Editing a minibinder against a Terfezia boudieri lectin domain

The target is an H-type lectin domain-containing protein from Terfezia boudieri ATCC MYA-4762.

Target sequence: MSTGQEFSLSLKVDSGTWSTENVRDGHPVGKTEGRILFSQKFTSVPTVIVSLTSADVSKEFNFRLKVFASHVNLEGFTVHANSWADTKIHSCGVSWLAIGH

Starting binder: GISLSQAKEIAEIVVSHFASKGAKVVPKEDVKLSKKDKNRPMLFPVKPVENQVLSIEFDKEGNLYFSQYLYDEEEKLYILINEAVFS

Folding the sequences together gives this model.
């Protein structure tokens, strides 16, 4: 006999896009962040993967850009798009994927 | 840890999602990391978002790793830009 109730947990997938233009204009700043809300209900904190999809950068300076997720909970996560030193990022776009239960 | 079947399902989801962005998949052992991180100067624009590369590894403890890199065609080295683990 199976030891418990029959159950099946399917993976839940949520995804979307985000842009620094959602939270600022095109004047470069070193740190940009936003909050992304999941459109599906997760029962445990999902794993989030983010990736660049576009970037509008000044040719005058070196390219330095990091995108990542933090503060992932059942509701959503914080997306970051950060540059450093003299880099000028007018805007960038991000694709994100959340996988969990 | 997750099962091999779950790992394959998750890997297909991740690859399908990022392949539409031009990501390529490489064996982990072929990745030669740059010792300079994302601070390293890059000549703009070479196609930074189109040079993204994905490495996938599933270990015997049931951990599924995804590593995302930007490939520097000039130096033939990889710059790690993201990691994710499913377990």
């Amino acid at each position: 006999m199976s030891t418990g109730q029959e159950f099946s947990l399917s993976l839940k997938v949520d995804s979307g896009t985000w842009s620094t233009e959602n939270v600022r204009d095109g004047h470069p700043v070193g740190k940009t962040e936003g909050r992304i809300l999941f459109s599906q209900k997760f029962t445990s904190v999902p794993t989030v993967i983010v990736s660049l999809t576009s970037a509008d950068v000044s040719k005058e300076f070196n390219f330095r850009l990091k995108v990542f997720a933090s503060h992932v909970n059942l509701e959503g996560f914080t997306v970051h798009a950060n540059s450093w030193a003299d880099t000028k990022i007018h805007s960038c776009g991000v694709s994100w994927l959340a996988i969990g239960h | 840890g997750i099962s091999l079947s779950q790992a394959k399902e998750i890997a297909e989801i991740v690859v399908s999602h990022f392949a539409s962005k031009g990501a390529k998949v490489v064996p982990k052992e072929d990745v030669k990391l740059s010792k300079k991180d994302k601070n390293r100067p890059m000549l703009f624009p070479v196609k930074p978002v189109e040079n993204q590369v994905l490495s996938i590894e599933f270990d015997k403890e049931g951990n599924l790793y995804f590593s995302q890199y930007l490939y520097d065609e000039e130096e033939k080295l990889y710059i790690l830009i993201n990691e994710a683990v499913f377990s």

All structures and effects on binding described here come from computation, not from experiment.

1. What does K38M/F44I/Q52R/N82K do to the starting binder, our first reference? Binder K38 grazes target W84, and F44 rests on target V57. Binder Q52 hydrogen-bonds to target S51 and the L52 backbone, and N82 to the target V50 backbone. Prediction: The candidate scores below the reference. It has no reliable modelled placement, so no single edit can be blamed.

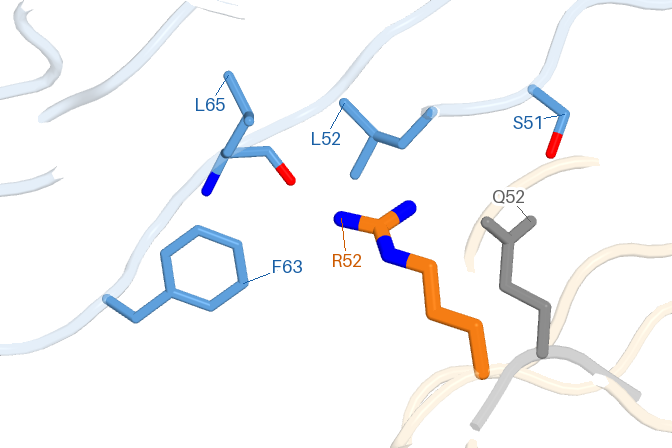
Q52R overlaid on the earlier pose near target S51, L52, F63 and L65, with the old side chain gray, the new one orange and target residues blue. In every panel, a dashed line is a polar contact in that particular model; the text counts only contacts that most of the models share.

2. How does V49S/Q52K/Q68L/A84I fare? Binder V49 contacts target L52 and T53, Q52 makes the bonds just described, Q68 brushes target I49 to S51, and A84 meets target I49. Prediction: Binding is less likely, by the model. The pose is again uncertain, leaving the cause open.

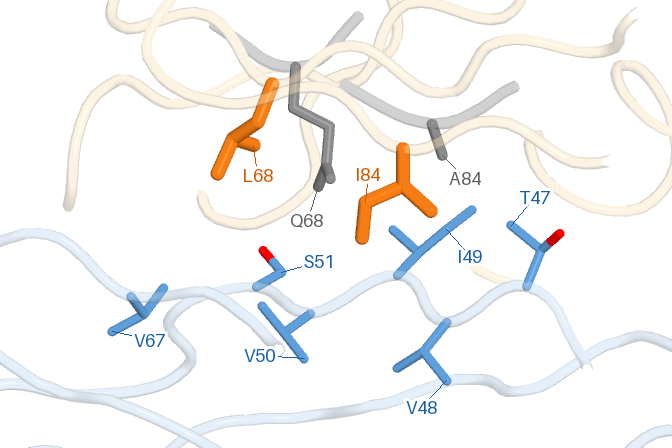
A84I and Q68L overlaid on the earlier pose, along target T47 to S51 and V67.

3. What follows from S34E/D37S/P41E/I81T? Of these binder residues, only P41 has a steady contact, with target N62. Prediction: The set greatly stabilizes the modelled complex and becomes the reference. The binder shifts, and its T81 lies against target K66, hydrogen-bonding through its own backbone. The other new residues make no lasting contact. Binder H17 gains a bond to the target W96 backbone, and F18 and K21 reach target S95, while E9 and I13 lose contacts. Better strand pairing may explain the gain, though no edit is isolated.

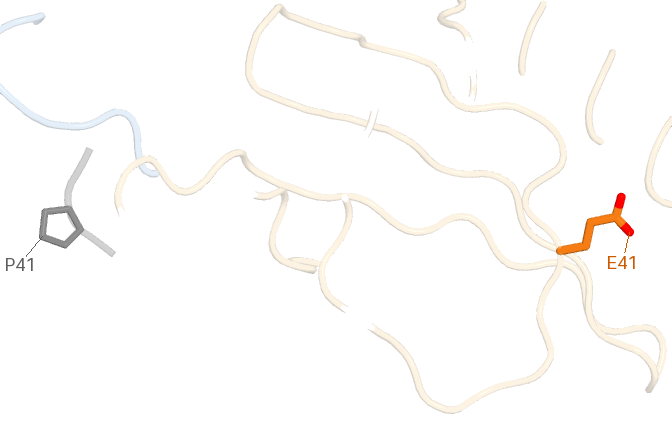
P41E, with the old binder laid onto the new pose and no target residue near enough to draw.

4. What about I10R/F18L/Q52L/L54A? Binder I10 touches target F7, F18 covers target I49, S51, S95 and L97, and L54 meets target I49. Binder Q52 contacts target L52 and bonds to the L65 backbone. Prediction: This candidate scores far below the reference. In a different pose, binder R10 reaches target L11, but the new leucines only skim the surface and A54 loses contact. Smaller side chains at 18 and 54 may leave target I49 poorly covered.

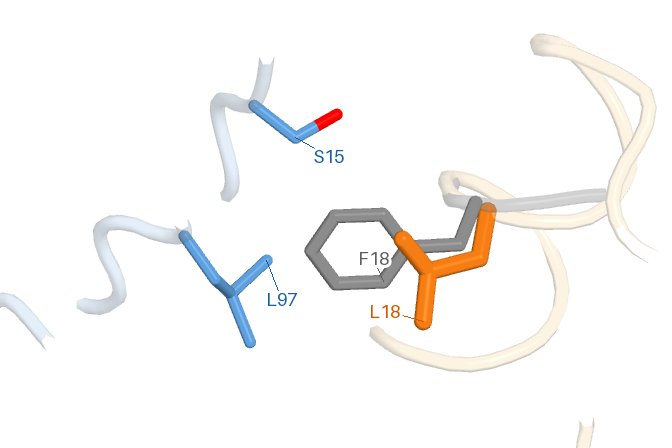
F18L near target S15 and L97, with the old binder laid onto the new pose.

5. What is the effect of I10K/F18Y/F66K/F86R? Besides the binder I10 and F18 contacts above, F66 sits on target T47 and I49, and F86 on target L11, T47 and I99. Prediction: The edits are expected to destabilize the complex severely. No dependable pose emerges, plausibly because charges are costly to bury against this largely nonpolar surface.

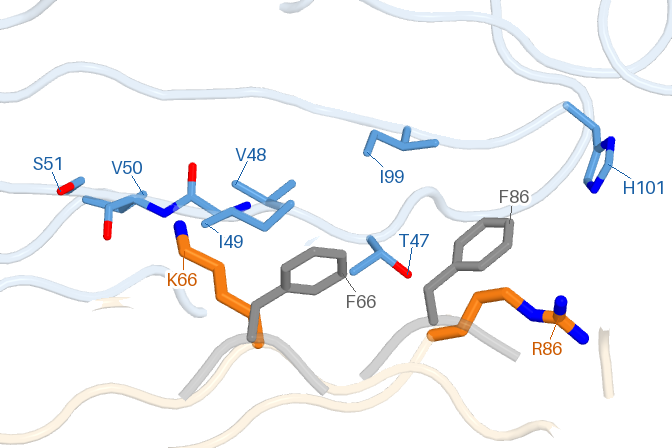
F66K and F86R overlaid on the earlier pose, near target T47, I49 and I99.

6. Where does E9Q/F18Y/Q68L/T81I lead? Binder E9 contacts target F7, F18 covers its patch around target I49, Q68 bonds to the target V50 backbone, and T81 engages target K66. Prediction: By the model, binding is much less likely. The pose shifts, restoring some starting contacts but breaking the bonds from binder H17 to target S95 and W96. Binder Y18 keeps only target L97, L68 meets target S51, and I81 leaves target K66. Leucine cannot make glutamine's side-chain hydrogen bond, which may contribute.

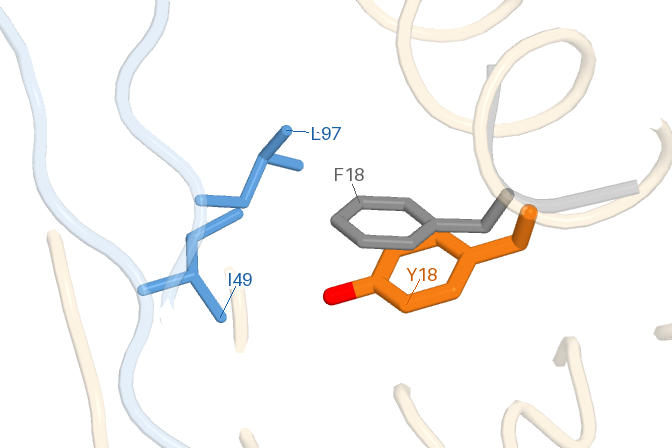
F18Y near target I49 and L97, with the old binder laid onto the new pose.

7. What does Q52V do alone? Binder Q52, on a strand, touches target L52 and bonds to the target L65 backbone. Prediction: The candidate scores above the reference and replaces it. Binder V52 makes no steady contact, but N82 gains a bond to the target V67 backbone. The benefit looks indirect: valine suits strands and may help neighbouring residues settle.

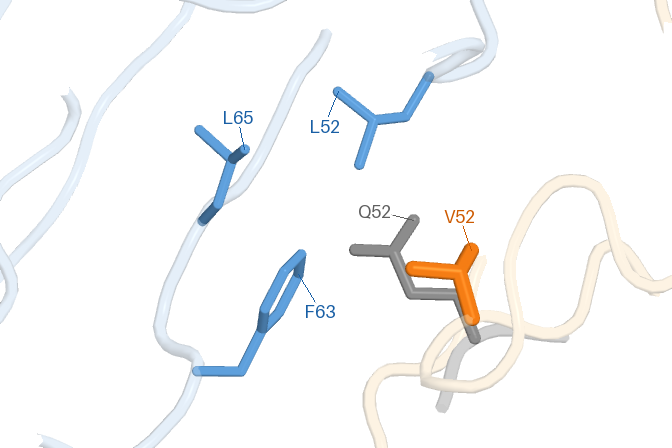
Q52V beside target L52, F63 and L65.

8. How does Q6V/I10M/K21H/A84S compare? On the binder helix, Q6 touches target F7, I10 target F7 and L11, and K21 target S95. Binder A84 grazes target T47 and V48. Prediction: It falls far below the reference in score. Binder V6 and H21 keep their partners, M10 trades target L11 for I99, and S84 bonds to the target V48 backbone. However, binder F86 loses target L11 and I99, and this lost nonpolar packing may outweigh the added bond.

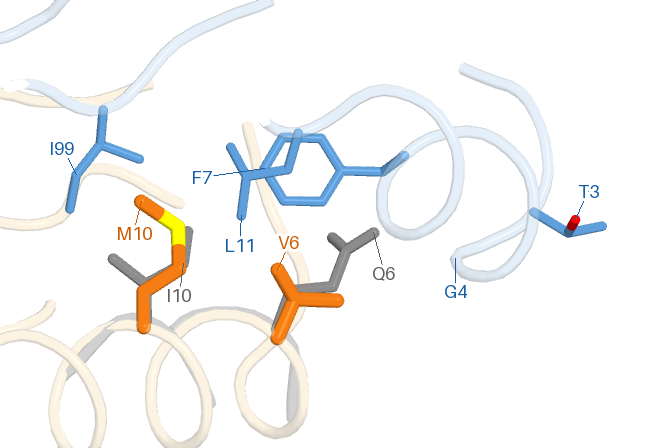
I10M and Q6V near target F7, L11 and I99.

9. What happens with G1S/F18E/T81W/N82L? Binder G1 has no steady partner, F18 covers target I49, S51 and S95, and T81 meets target K66. Binder N82 bonds to the target V67 backbone and touches target F68. Prediction: A large destabilization is expected. The model cannot place the binder with confidence; a charge replacing the ring at 18 and the loss of the amide at 82 are both plausible causes.

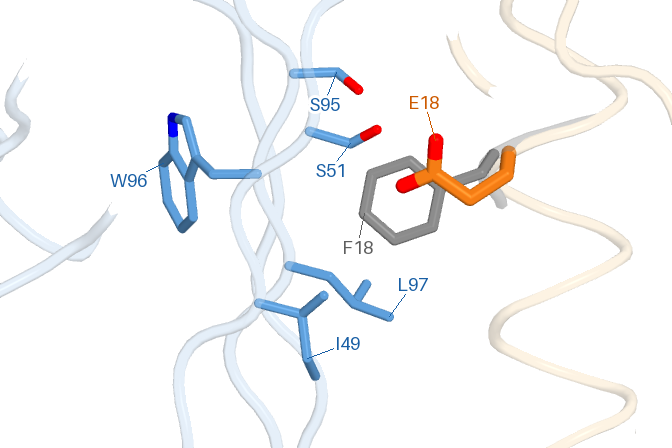
F18E overlaid on the earlier pose, near target I49, S51, S95 and L97.

10. What comes of K36I? Binder K36 lies in a loop with no steady target contact. Prediction: The candidate scores about level with the reference, which stays. Isoleucine makes no contact either, probably explaining the indifference. Elsewhere, binder E73 gains target N62 and I10 loses target F7.

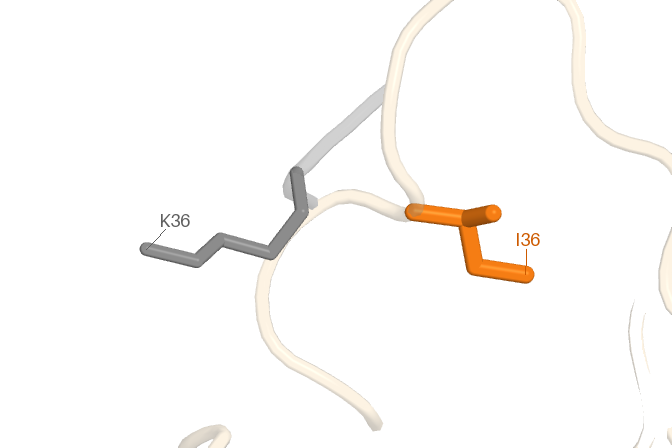
K36I, with no target residue near enough to draw.

11. How about Q6E/P48I/Q68M/L70F? Binder Q6 contacts target F7, P48 rests on target S51, Q68 bonds to the target V50 backbone, and L70 lies against target F63, R64 and W84. Prediction: The set is expected to destabilize the complex. The binder shifts: its E6 moves to target G4, I48 leaves target S51, M68 packs without the hydrogen bond, and F70 moves to target T53. Binder H17 loses target W96 and L97, and F18 loses target I49. The new contacts apparently do not compensate.

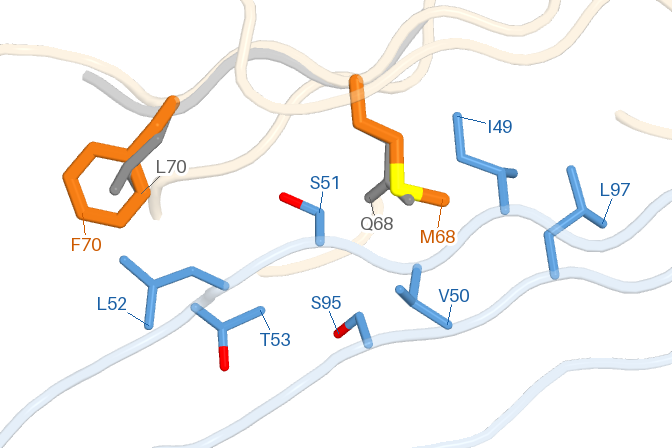
Q68M and L70F along target I49 to T53, with the old binder laid onto the new pose.

12. What does I10E/P48V/N63D/F86I bring? Binder I10 contacts target F7 and L11, P48 target S51, and F86 target L11, T47 and I99, while N63 has no steady partner. Prediction: This binder is far less likely to bind, by the model. Its pose changes, with E10 only grazing target L11, V48 off target S51, and I86 retaining just target I99. A charge and a smaller side chain probably cover the L11 patch poorly.

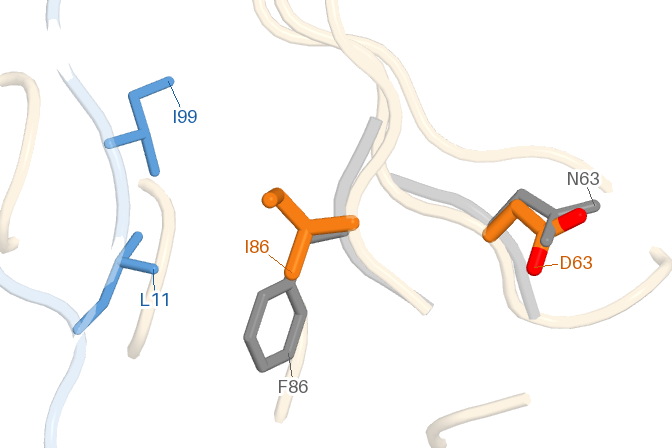
F86I and N63D, with the old binder laid onto the new pose and target L11 and I99 drawn.

13. What does P48G do by itself? Binder P48 sits in a loop against target S51. Prediction: The edit sharply destabilizes the modelled complex. Glycine loses that contact and the pose shifts. Binder I13 gains target V13, but I10, N51 and N82 lose target F7, F63 and the V67 bond, respectively. Proline probably supplies both packing and a rigid loop shape.

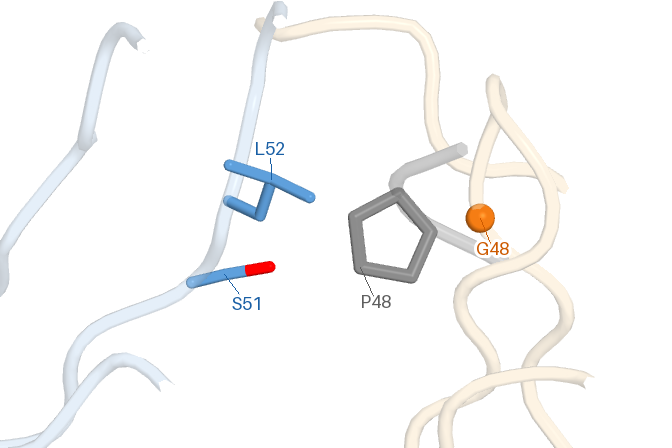
P48G beside target S51 and L52.

14. Where does E9I/I13M/F18Y/F66K stand? Binder E9 and I13 brush target F7 and V13, respectively, while F18 and F66 both press on target I49. Prediction: It scores far below the reference, without a trustworthy pose. As in candidate 5, a hydroxyl and a charge at positions facing target I49 may be the problem.

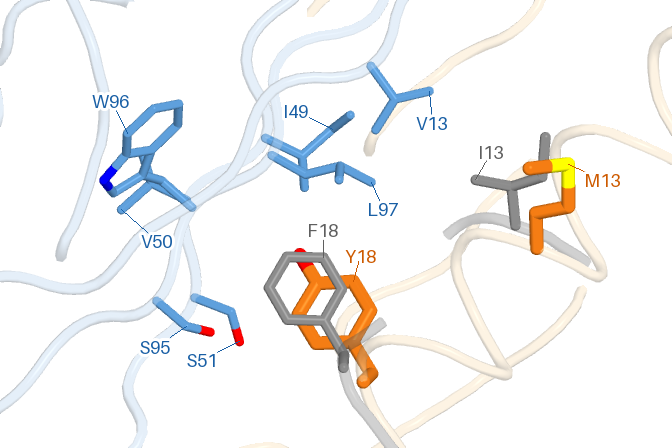
F18Y and I13M overlaid on the earlier pose, near target V13, I49 and L97.

15. What results from K21E/N51G/L54Q/F86D? Binder K21 touches target S95, N51 target F63, L54 target I49, and F86 target L11, T47 and I99. Prediction: The model makes binding much less likely and finds no convincing placement. Polar replacements at 54 and 86 probably suit their nonpolar partners badly, though the other edits may contribute.

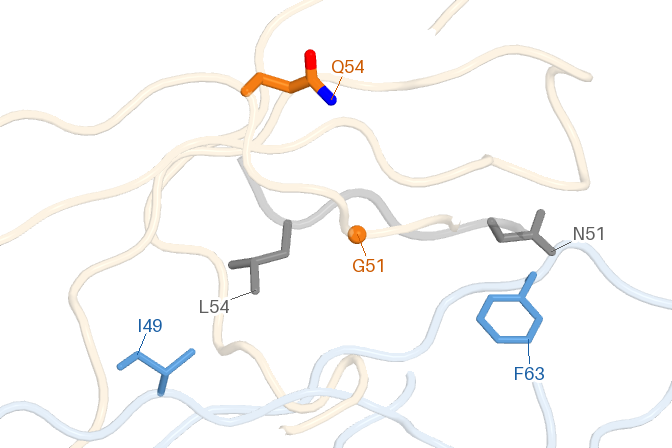
L54Q and N51G overlaid on the earlier pose, near target I49 and F63.

16. How does I13L/K36I/V46L/A84T turn out? Binder I13 grazes target V13, A84 grazes target T47 and V48, and K36 and V46 have no steady partners. Prediction: The set is expected to stabilize the complex, and it becomes the reference. Binder L13 now also brushes target I99, while the other edited positions change no contacts. Binder F18 regains target L97, but I10, L54 and N82 lose target F7, I49 and F68, respectively. These mixed changes do not clearly explain the gain, and K36I alone was neutral.

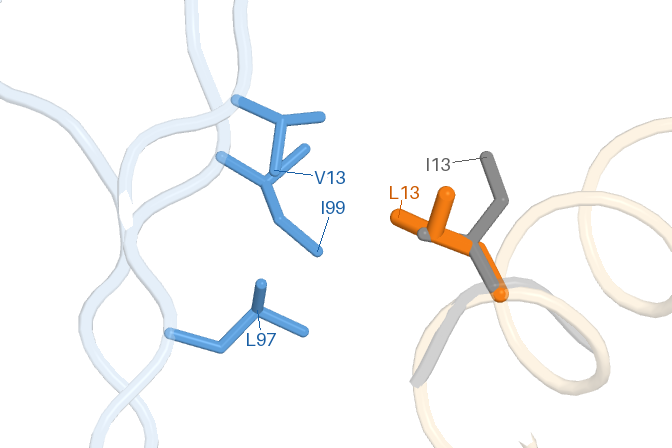
I13L near target V13, L97 and I99.

17. What is the effect of I10G? Binder I10, on the helix, lies against target L11. Prediction: The candidate scores far below the reference. It adopts a different pose, with glycine only skimming target L11 and I99. Losing the side chain probably removes a nonpolar anchor, and glycine may also loosen the helix.

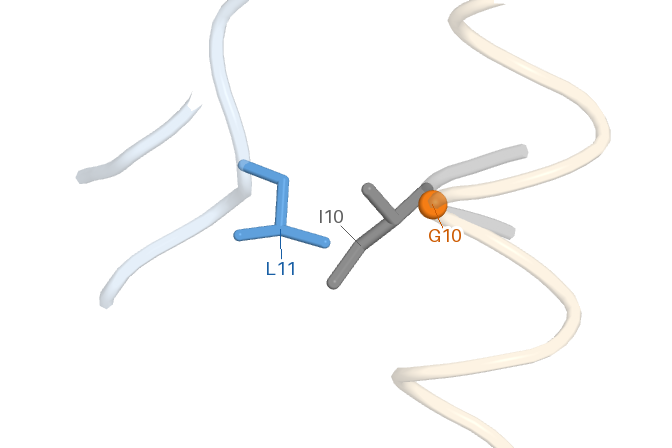
I10G near target L11, with the old binder laid onto the new pose.

18. What does K21V/N51F/L70P/V85T do? Binder K21 meets target S95, N51 target F63, and L70 target F63, R64 and W84, while V85 grazes target T47. Prediction: Binding becomes less likely, by the model. Binder F51 and T85 keep their partners, but V21 only brushes target T53 and S95, and P70 only target L65. Binder F18 loses target L97, though H17 and V49 gain contacts. Proline may both strip away leucine's packing and distort the strand.

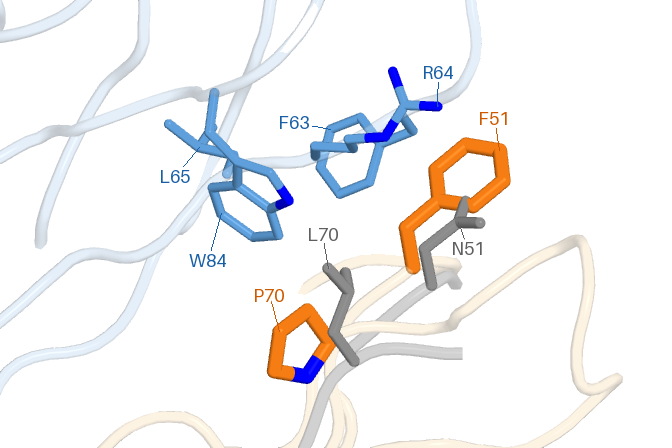
L70P and N51F near target F63, R64, L65 and W84.

Candidate 16 is the best design overall. It carries I13L/S34E/K36I/D37S/P41E/V46L/Q52V/I81T/A84T, scores far above the start, and has a confidently predicted interface.

Final binder: GISLSQAKEIAELVVSHFASKGAKVVPKEDVKLEKISKNREMLFPLKPVENVVLSIEFDKEGNLYFSQYLYDEEEKLYILTNETVFS

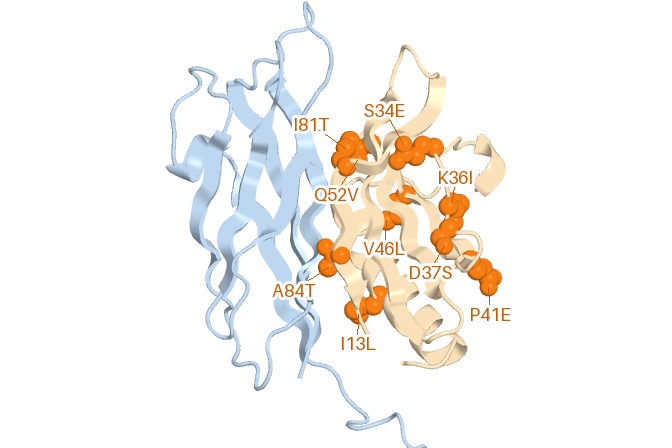
The final complex, with the target pale blue, the binder pale orange and side chains that differ from the start as orange spheres.

The predictions favor nonpolar cover for the target's exposed strands and nearby loops: binder I10 and F86 on target L11, F18 and F66 on target I49, V14 on target L97, and L70 against target F63, R64 and W84. They also favor polar groups that reach the target backbone: binder H17 to W96, Q68 to V50 and V67, and N82 to V67. Binder T81 sits against target K66, a rigid P48 against target S51, and position 52 does better with valine than glutamine.

The model argues most directly against glycine at binder 10 or 48. Charges at binder 10, 18, 66 or 86, tyrosine at 18, and nonpolar replacements for Q68 or N82 also look worth avoiding, although these appear only in combination with other edits.